Researcher: The target is a bacterial ChrR-like cupin domain-containing protein, with this sequence: MTTRASLPSVVFAREQDLPWLPIKDTPGFGGLDIPGIDAKYFGKDGRGPWFYLVRHEPGVVVPKHTHAGDVFHYILGGTWRMGGRTFGVGYMQFEQKGLFYGPIESGPEGSLFLAIYDHEPQFIEPEKH

The starting minibinder is: MKKVPGNMTKEEIEEVARMAPKNFKRPEILELILAVLQGLKGTGNPAIDYVIEQIEKELEKRK

Co-folded model of the target and the binder:
Amino acid sequence: MTTRASLPSVVFAREQDLPWLPIKDTPGFGGLDIPGIDAKYFGKDGRGPWFYLVRHEPGVVVPKHTHAGDVFHYILGGTWRMGGRTFGVGYMQFEQKGLFYGPIESGPEGSLFLAIYDHEPQFIEPEKH
Amino acid sequence: MKKVPGNMTKEEIEEVARMAPKNFKRPEILELILAVLQGLKGTGNPAIDYVIEQIEKELEKRK
Repeated sequence: MTTRASLPSVVFAREQDLPWLPIKDTPGFGGLDIPGIDAKYFGKDGRGPWFYLVRHEPGVVVPKHTHAGDVFHYILGGTWRMGGRTFGVGYMQFEQKGLFYGPIESGPEGSLFLAIYDHEPQFIEPEKH
Repeated sequence: MKKVPGNMTKEEIEEVARMAPKNFKRPEILELILAVLQGLKGTGNPAIDYVIEQIEKELEKRK
């Protein structure tokens, strides 16, 4: 019989014990290099779980993109602006892998959010012609 | 109807509550999301309880 106790035994460090890494040094995003984005990675050895606390500085723009996995977001602080709308604390978002979203601009206080992916997220931009 | 920042509409809440359990195939991902949402219950966001309920329902269905 398989039980819930058979879930991967991942010993998460306390959030306060994890370093903020620039996104370019954060496992899972394929070397994405956008200044002003940092993350805490709750996974291990670059293998997942793909769970992050993400911080954007004020006004940071993430271009239109998709990911290699479905993603769940929860905004903890600040705001996102996307598609002419502003999204703030408590906003939950699901984005299906392969569907493009953004650009996302962080508001005047930046943003802080949780992100959970079911696959290494990567960062996939639309094809150029 | 004008929407205030940070507030989810009923339609947005229903979309997350329907799509996340439908699309996250691996139960350990849904259980991680549940653990996060349960840690956030004290923040006063009523959407949390609804989304938790729908994820728990999906996990029970998969047993």

Modeller: All structures and binding effects here are computed, and however plausible, none has been measured.

Researcher: The first variant is E12I/L37M. Binder Glu12 forms a salt bridge with target Arg85, and binder Leu37 rests against target Phe72 and Tyr74. What happens?

Modeller: Predicted affinity falls sharply, and no reliable bound structure emerges. Isoleucine cannot pair with arginine's charge, and flexible methionine may fit the aromatics less snugly. Either could be responsible.

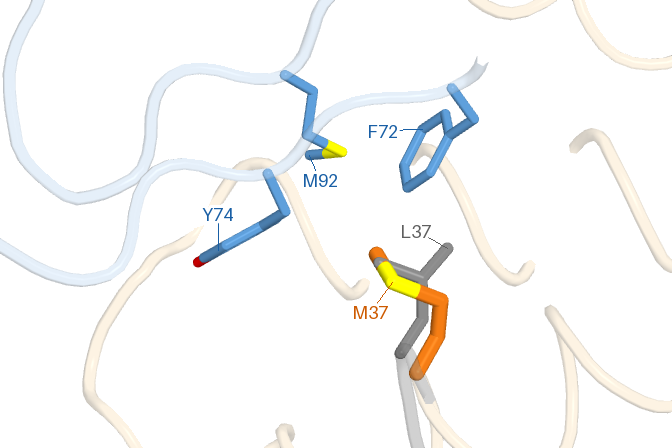
L37M overlaid on the earlier pose near Phe72, Tyr74 and Met92, with the old side chain gray, the new one orange and target residues blue. Dashes in these pictures mark polar contacts in a single prediction; the description keeps to bonds found in a majority of the models.

Researcher: What about R26Y/L37D? The binder's loop residue Arg26 hydrogen-bonds to the backbone of target Asp118, and Leu37 has its aromatic contacts.

Modeller: This is predicted to bind far worse, with no dependable placement. Burying aspartate against aromatic rings is probably costly, and tyrosine may not reproduce arginine's hydrogen bond.

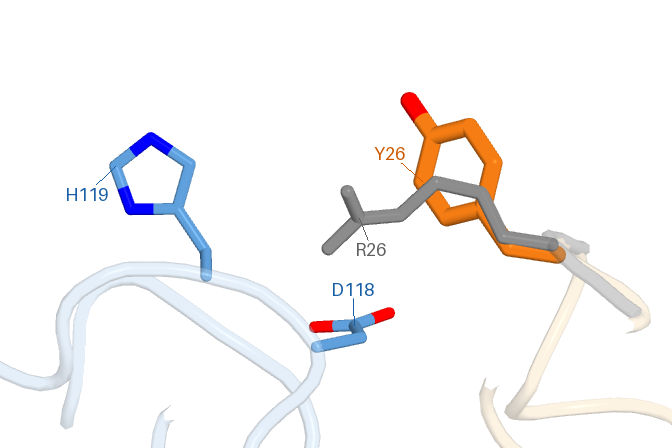
R26Y overlaid on the earlier pose beside target Asp118 and His119.

Researcher: In K3R/V36K, binder Lys3 only grazes target Arg85, while Val36, in the binder's second helix, contacts target Phe51.

Modeller: Predicted affinity drops steeply, and the pose is uncertain. I suspect V36K, which puts a charge against a hydrophobic surface, whereas K3R is conservative.

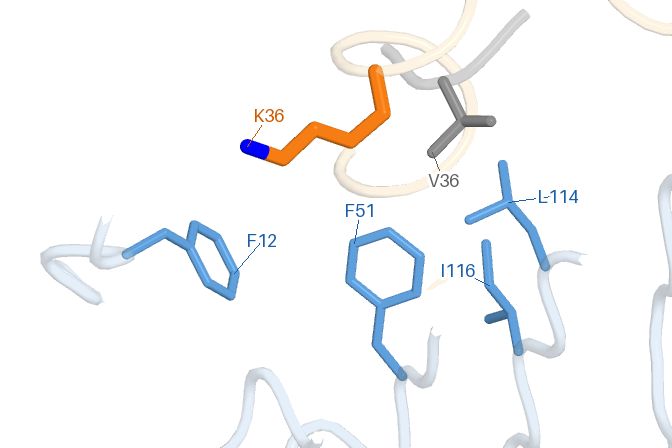
V36K overlaid on the earlier pose near target Phe12, Phe51, Leu114 and Ile116.

Researcher: And N45T/A47E? Binder Asn45 hydrogen-bonds to target Tyr74 and the Gly90 backbone. Binder Ala47 just brushes target Met92.

Modeller: It is predicted to bind much worse. Thr45 makes neither hydrogen bond, and Glu47 still only skims Met92. Binder Val4 gains target Thr79, while binder Val16 loses target Gln93. Threonine may be too short to replace asparagine's amide, though the added charge could also matter.

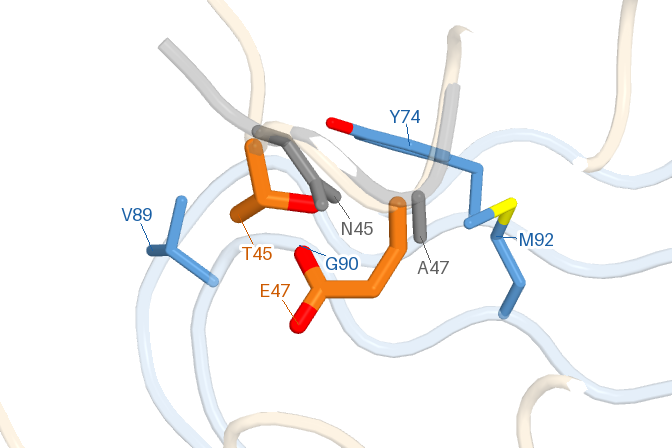
N45T/A47E with target Tyr74, Val89, Gly90 and Met92.

Researcher: Take N23Q/F24Y. Binder Asn23 leans on target Phe94, and binder Phe24 nestles among target Asp70, Val71, Phe72, Phe94 and Asp118.

Modeller: The predicted loss of affinity is large. Gln23 hardly reaches the target. Tyr24 keeps Asp70, Phe94 and Asp118 but trades packing on Val71 and Phe72 for hydrogen bonds to their backbone. Those bonds may not repay the cost of burying a hydroxyl and losing packing.

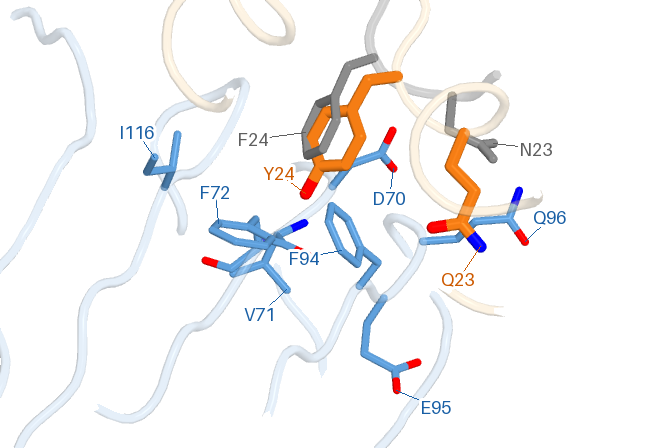
N23Q/F24Y near target Asp70, Val71, Phe72, Phe94 and Gln96.

Researcher: How does L32I/V51S fare? Binder Leu32 touches target Phe51 and Ile116, and Val51, in the binder's third helix, touches target Met92.

Modeller: It is predicted to bind far worse, without a trustworthy pose. Isoleucine stays hydrophobic, so small, polar serine is the likelier problem, perhaps weakening both the Met92 contact and the helix.

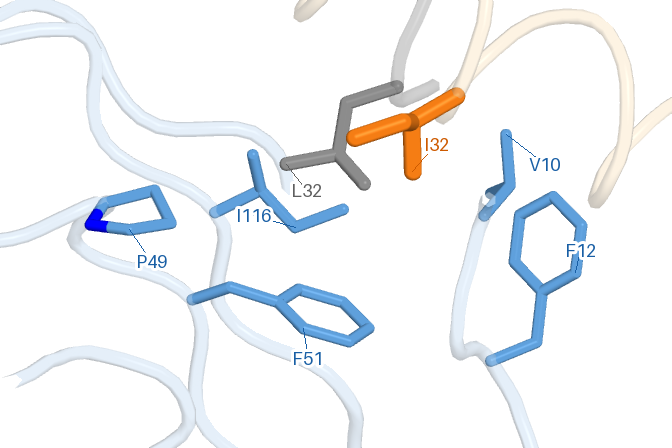
L32I near target Pro49, Phe51 and Ile116.

Researcher: Now A20L/I29M. Binder Ala20 scarcely reaches target Phe94, and binder Ile29 lies against target Asp118.

Modeller: Predicted affinity is about unchanged, so the starting sequence remains the working design. Leu20 contacts target Phe72 and Phe94, Met29 keeps Asp118, and binder Met19 and Asn23 pick up target Gln96. However, binder Val16, Phe24 and Leu37 lose target Gln93, Phe72 and Tyr74, respectively. The gains and losses may cancel.

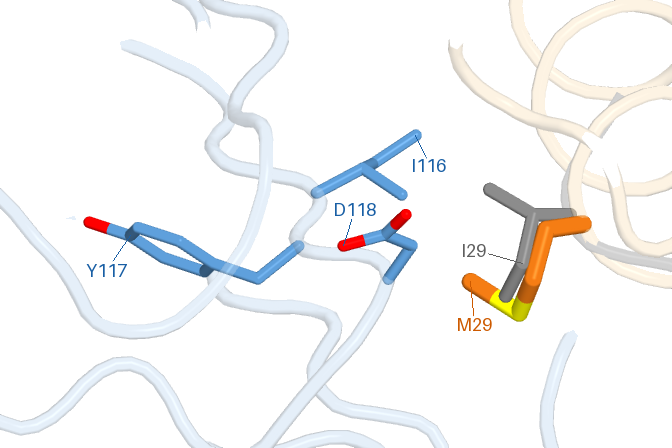
I29M beside target Ile116, Tyr117 and Asp118.

Researcher: What about F24R/E31Y? Phe24 occupies the site by target Phe72 and Phe94. Binder Glu31 touches target Leu7 and forms a salt bridge with target Arg4.

Modeller: Predicted affinity plunges, and no convincing complex forms. Arginine might seem suited to the target's nearby aspartates, but it probably cannot replace the ring's packing. The salt bridge is removed too, so the cause is not isolated.

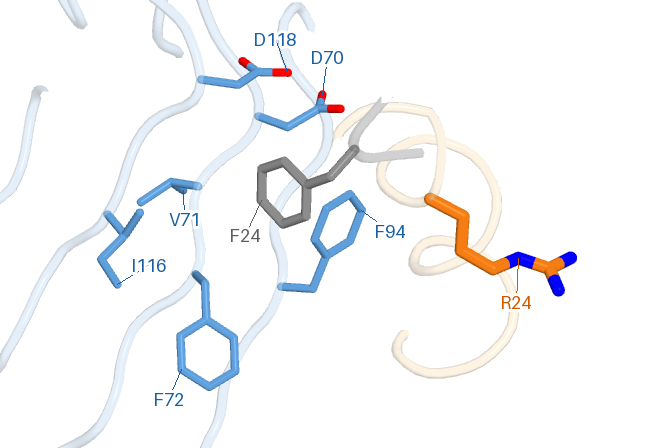
F24R overlaid on the earlier pose among target Asp70, Phe72, Phe94 and Asp118.

Researcher: In M8Q/M19L, the binder's loop residue Met8 sits against target Tyr91 and Met92, and its first-helix Met19 against target Phe94.

Modeller: This variant is predicted to bind better and becomes the working design. Gln8 keeps Tyr91 and hydrogen-bonds to the Met92 backbone. Leu19 keeps Phe94, and binder Ile48 gains Met92. Glutamine plausibly offers methionine's reach with a polar tip that suits the strand's backbone, although leucine may share the credit.

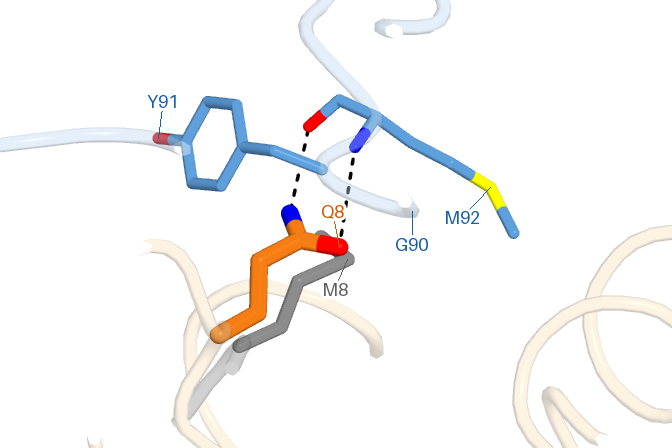
M8Q beside target Gly90, Tyr91 and Met92.

Researcher: Building on that, what does A20V/I33V do? Ala20 has only its marginal contact with target Phe94, and binder Ile33 contacts target Phe72 and Ile116.

Modeller: Predicted affinity rises, and both mutations join the working design. Val20 reaches Phe72 and Phe94, while Val33 retains isoleucine's partners. Enlarging one side chain while trimming another may improve the fit around Phe72. That could explain the difference from Leu20, though the accompanying mutations differ too.

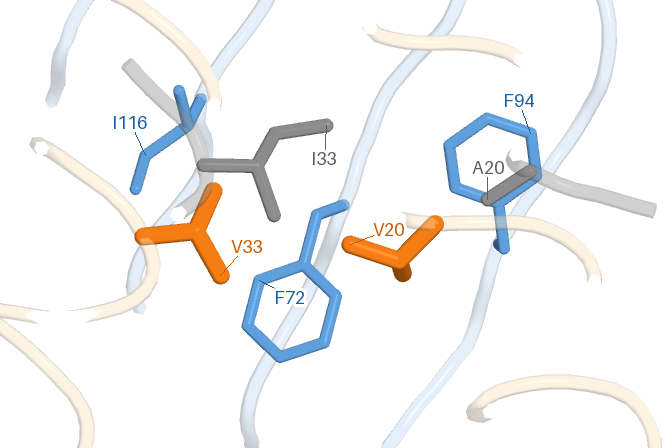
A20V/I33V around target Phe72, Phe94 and Ile116.

Researcher: And F24W/K63W? Phe24 still sits by target Asp70, Phe72 and Phe94, and the binder's terminal Lys63 has no lasting contact.

Modeller: It is predicted to bind worse. Trp24 adds target Ile116 and hydrogen bonds to target Asp70 and Asp118. Trp63 touches target Thr2, and binder Asn23 touches target Gln96. But binder Val20 and Val33 both lose Phe72, and Val33 also loses Ile116. The bigger ring probably crowds its neighbours off the target.

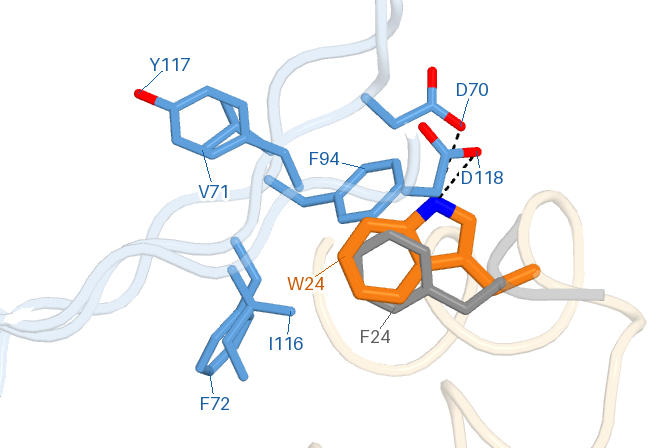
F24W among target Asp70, Phe72, Phe94, Ile116 and Asp118.

Researcher: Consider V16A/A47G. Binder Val16 contacts target Phe72, Met92 and Gln93, while Ala47 is barely within reach of Met92.

Modeller: Predicted binding is much weaker, with no reliable pose. Alanine probably leaves a gap in the interface, and glycine may loosen the binder's third helix.

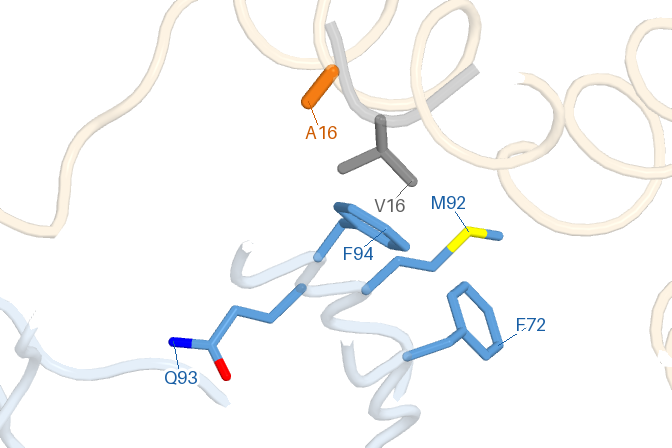
V16A overlaid on the earlier pose near target Phe72, Met92, Gln93 and Phe94.

Researcher: What of V16T/V36Y? Val16 has those same partners, and binder Val36 now touches both target Phe51 and Ile116.

Modeller: Predicted affinity falls a long way, and the binder's placement is unresolved. Threonine keeps valine's shape but brings a hydroxyl into a largely nonpolar spot, and tyrosine may be too bulky at 36. Either might disrupt the packing.

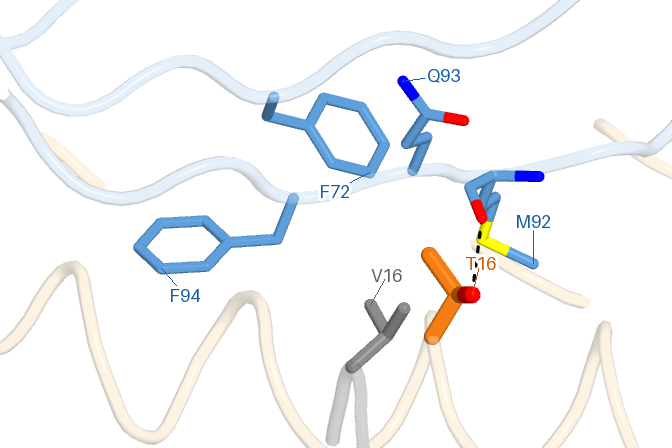
V16T near target Phe72, Met92, Gln93 and Phe94.

Researcher: In N7G/Q38E, binder Asn7 hydrogen-bonds through its backbone to target Arg85 and also bonds to the backbone of target Thr86. Binder Gln38 has no regular partner.

Modeller: Predicted affinity holds roughly level, so the working design stays. Gly7 keeps the Arg85 bond and loses the Thr86 one, Glu38 has no stable contact, and binder Asn23 gains target Gln96. The Asn7 side chain appears dispensable.

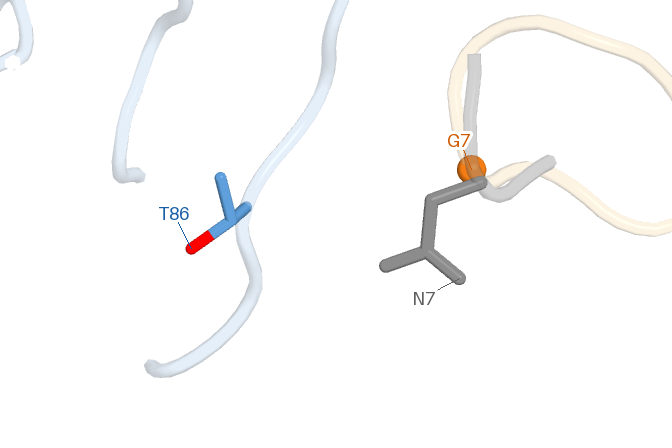
N7G beside target Thr86.

Researcher: How about E31Q/L32I? In the working design, Glu31 no longer holds a steady target contact, while Leu32 still meets target Phe51 and Ile116.

Modeller: It is predicted to bind about as well, and is not kept. Gln31 stays unengaged, and Ile32 keeps both partners and adds target Pro49. Isoleucine seems acceptable here, which points to V51S in the earlier pairing, although the surrounding sequence has since changed.

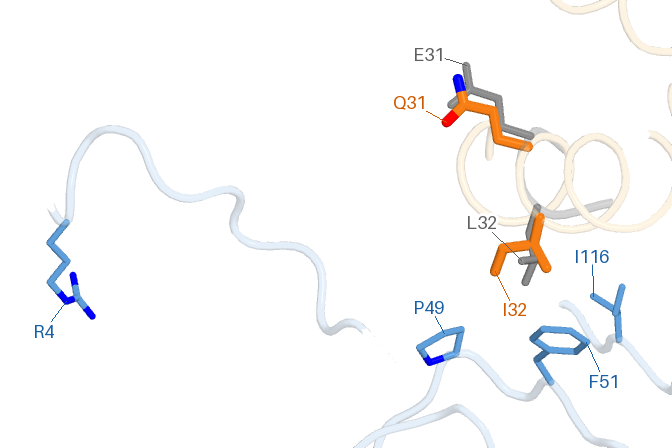
E31Q/L32I near target Arg4, Pro49, Phe51 and Ile116.

Researcher: Next is I29V/Q38E, with Ile29 against target Asp118 and Gln38 still lacking a partner.

Modeller: Predicted affinity hardly moves, and the working design stands. Val29 keeps Asp118, and Glu38 again makes no lasting contact. Together with the methionine variant, this suggests that position 29 accepts nonpolar side chains of different sizes.

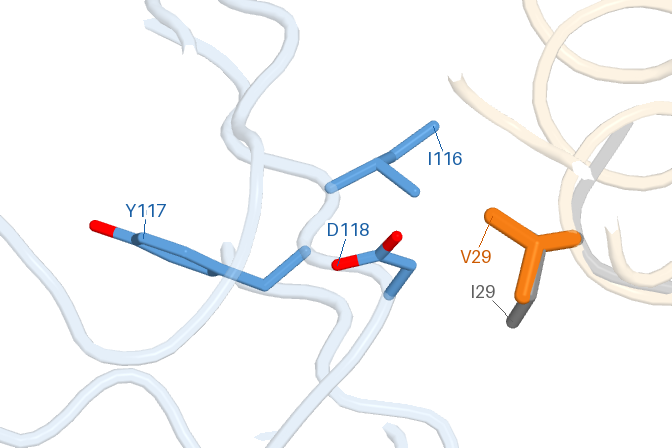
I29V beside target Ile116, Tyr117 and Asp118.

Researcher: And E31T/K63A? Neither binder residue touches the target consistently.

Modeller: Predicted binding is essentially the same, so neither mutation is carried forward. Thr31 and Ala63 also lack steady contacts. The working design apparently does not rely on the original salt bridge to target Arg4.

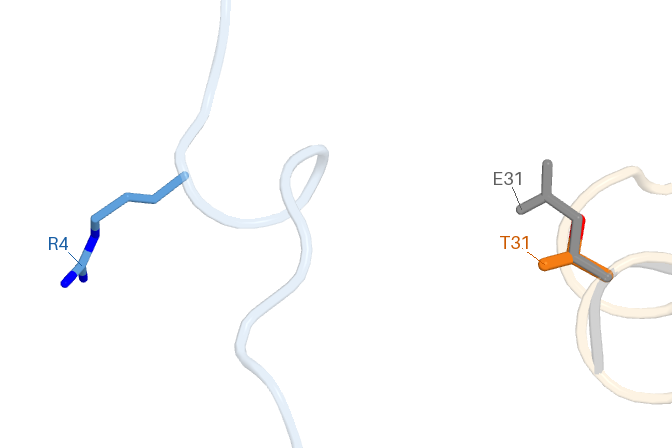
E31T with target Arg4.

Researcher: What happens with V20D/E31L? Val20 rests on target Phe72 and Phe94, and Glu31 remains unengaged.

Modeller: This is predicted to bind far worse, with no credible pose. Since position 31 tolerates glutamine and threonine, the likelier cause is aspartate's charge against the aromatic rings, although leucine at 31 is untested alone.

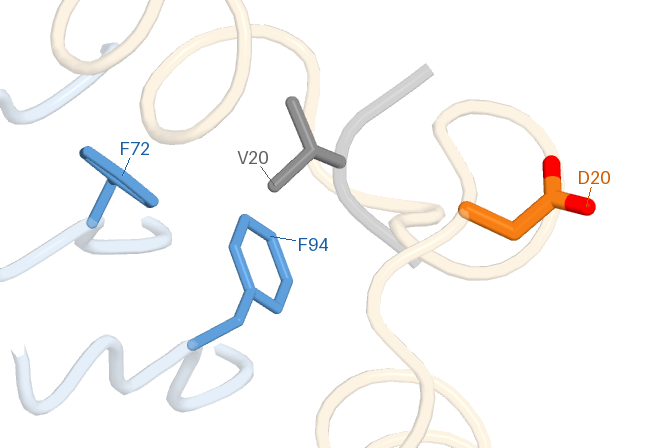
V20D overlaid on the earlier pose beside target Phe72 and Phe94.

Researcher: Which design comes out best overall?

Modeller: The one carrying M8Q/M19L/A20V/I33V, which is predicted to bind far better than the start and has a confidently modelled interface. Its sequence is: MKKVPGNQTKEEIEEVARLVPKNFKRPEILELVLAVLQGLKGTGNPAIDYVIEQIEKELEKRK

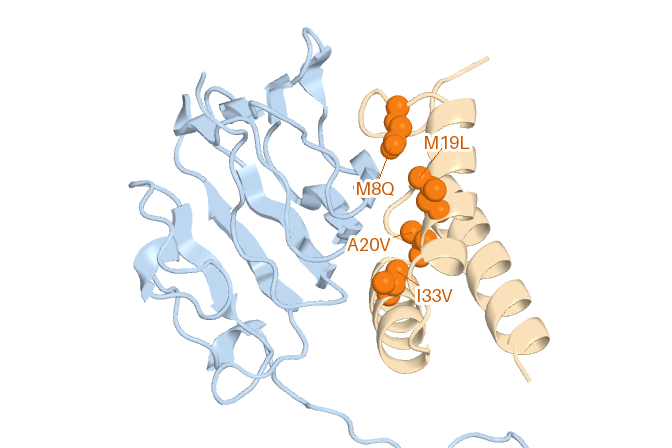
The final complex, with the target pale blue, the binder pale orange and side chains that differ from the start as orange spheres.

Researcher: So what does this target want from a binder?

Modeller: The predictions favor closely fitted hydrophobic side chains over the target's strands. Binder Val16, Val20, Phe24, Val33 and Leu37 surround target Phe72, and Leu19 rests on target Phe94. Binder Leu32 and Val36 cover target Phe51 and Ile116, Leu40 and Ile48 meet target Tyr74, and Ile13, Ile48 and Val51 meet target Met92. At 24, phenylalanine is favored over tyrosine, tryptophan or arginine.

Around that core, the predictions favor polar groups with specific partners: binder Gln8 with the target's Met92 backbone, Glu12 with target Arg85, Arg26 with the target's Asp118 backbone, and Asn45 with target Tyr74 and the Gly90 backbone. Binder positions 7, 29, 31, 38 and 63 tolerate some change.

They argue against charges at binder positions 20, 24, 36 and 37, smaller or polar residues at 16 and 51, and bulk that displaces neighbours. Because the mutations come in pairs, these assignments remain inferences, but extra contacts alone do not reliably raise predicted affinity.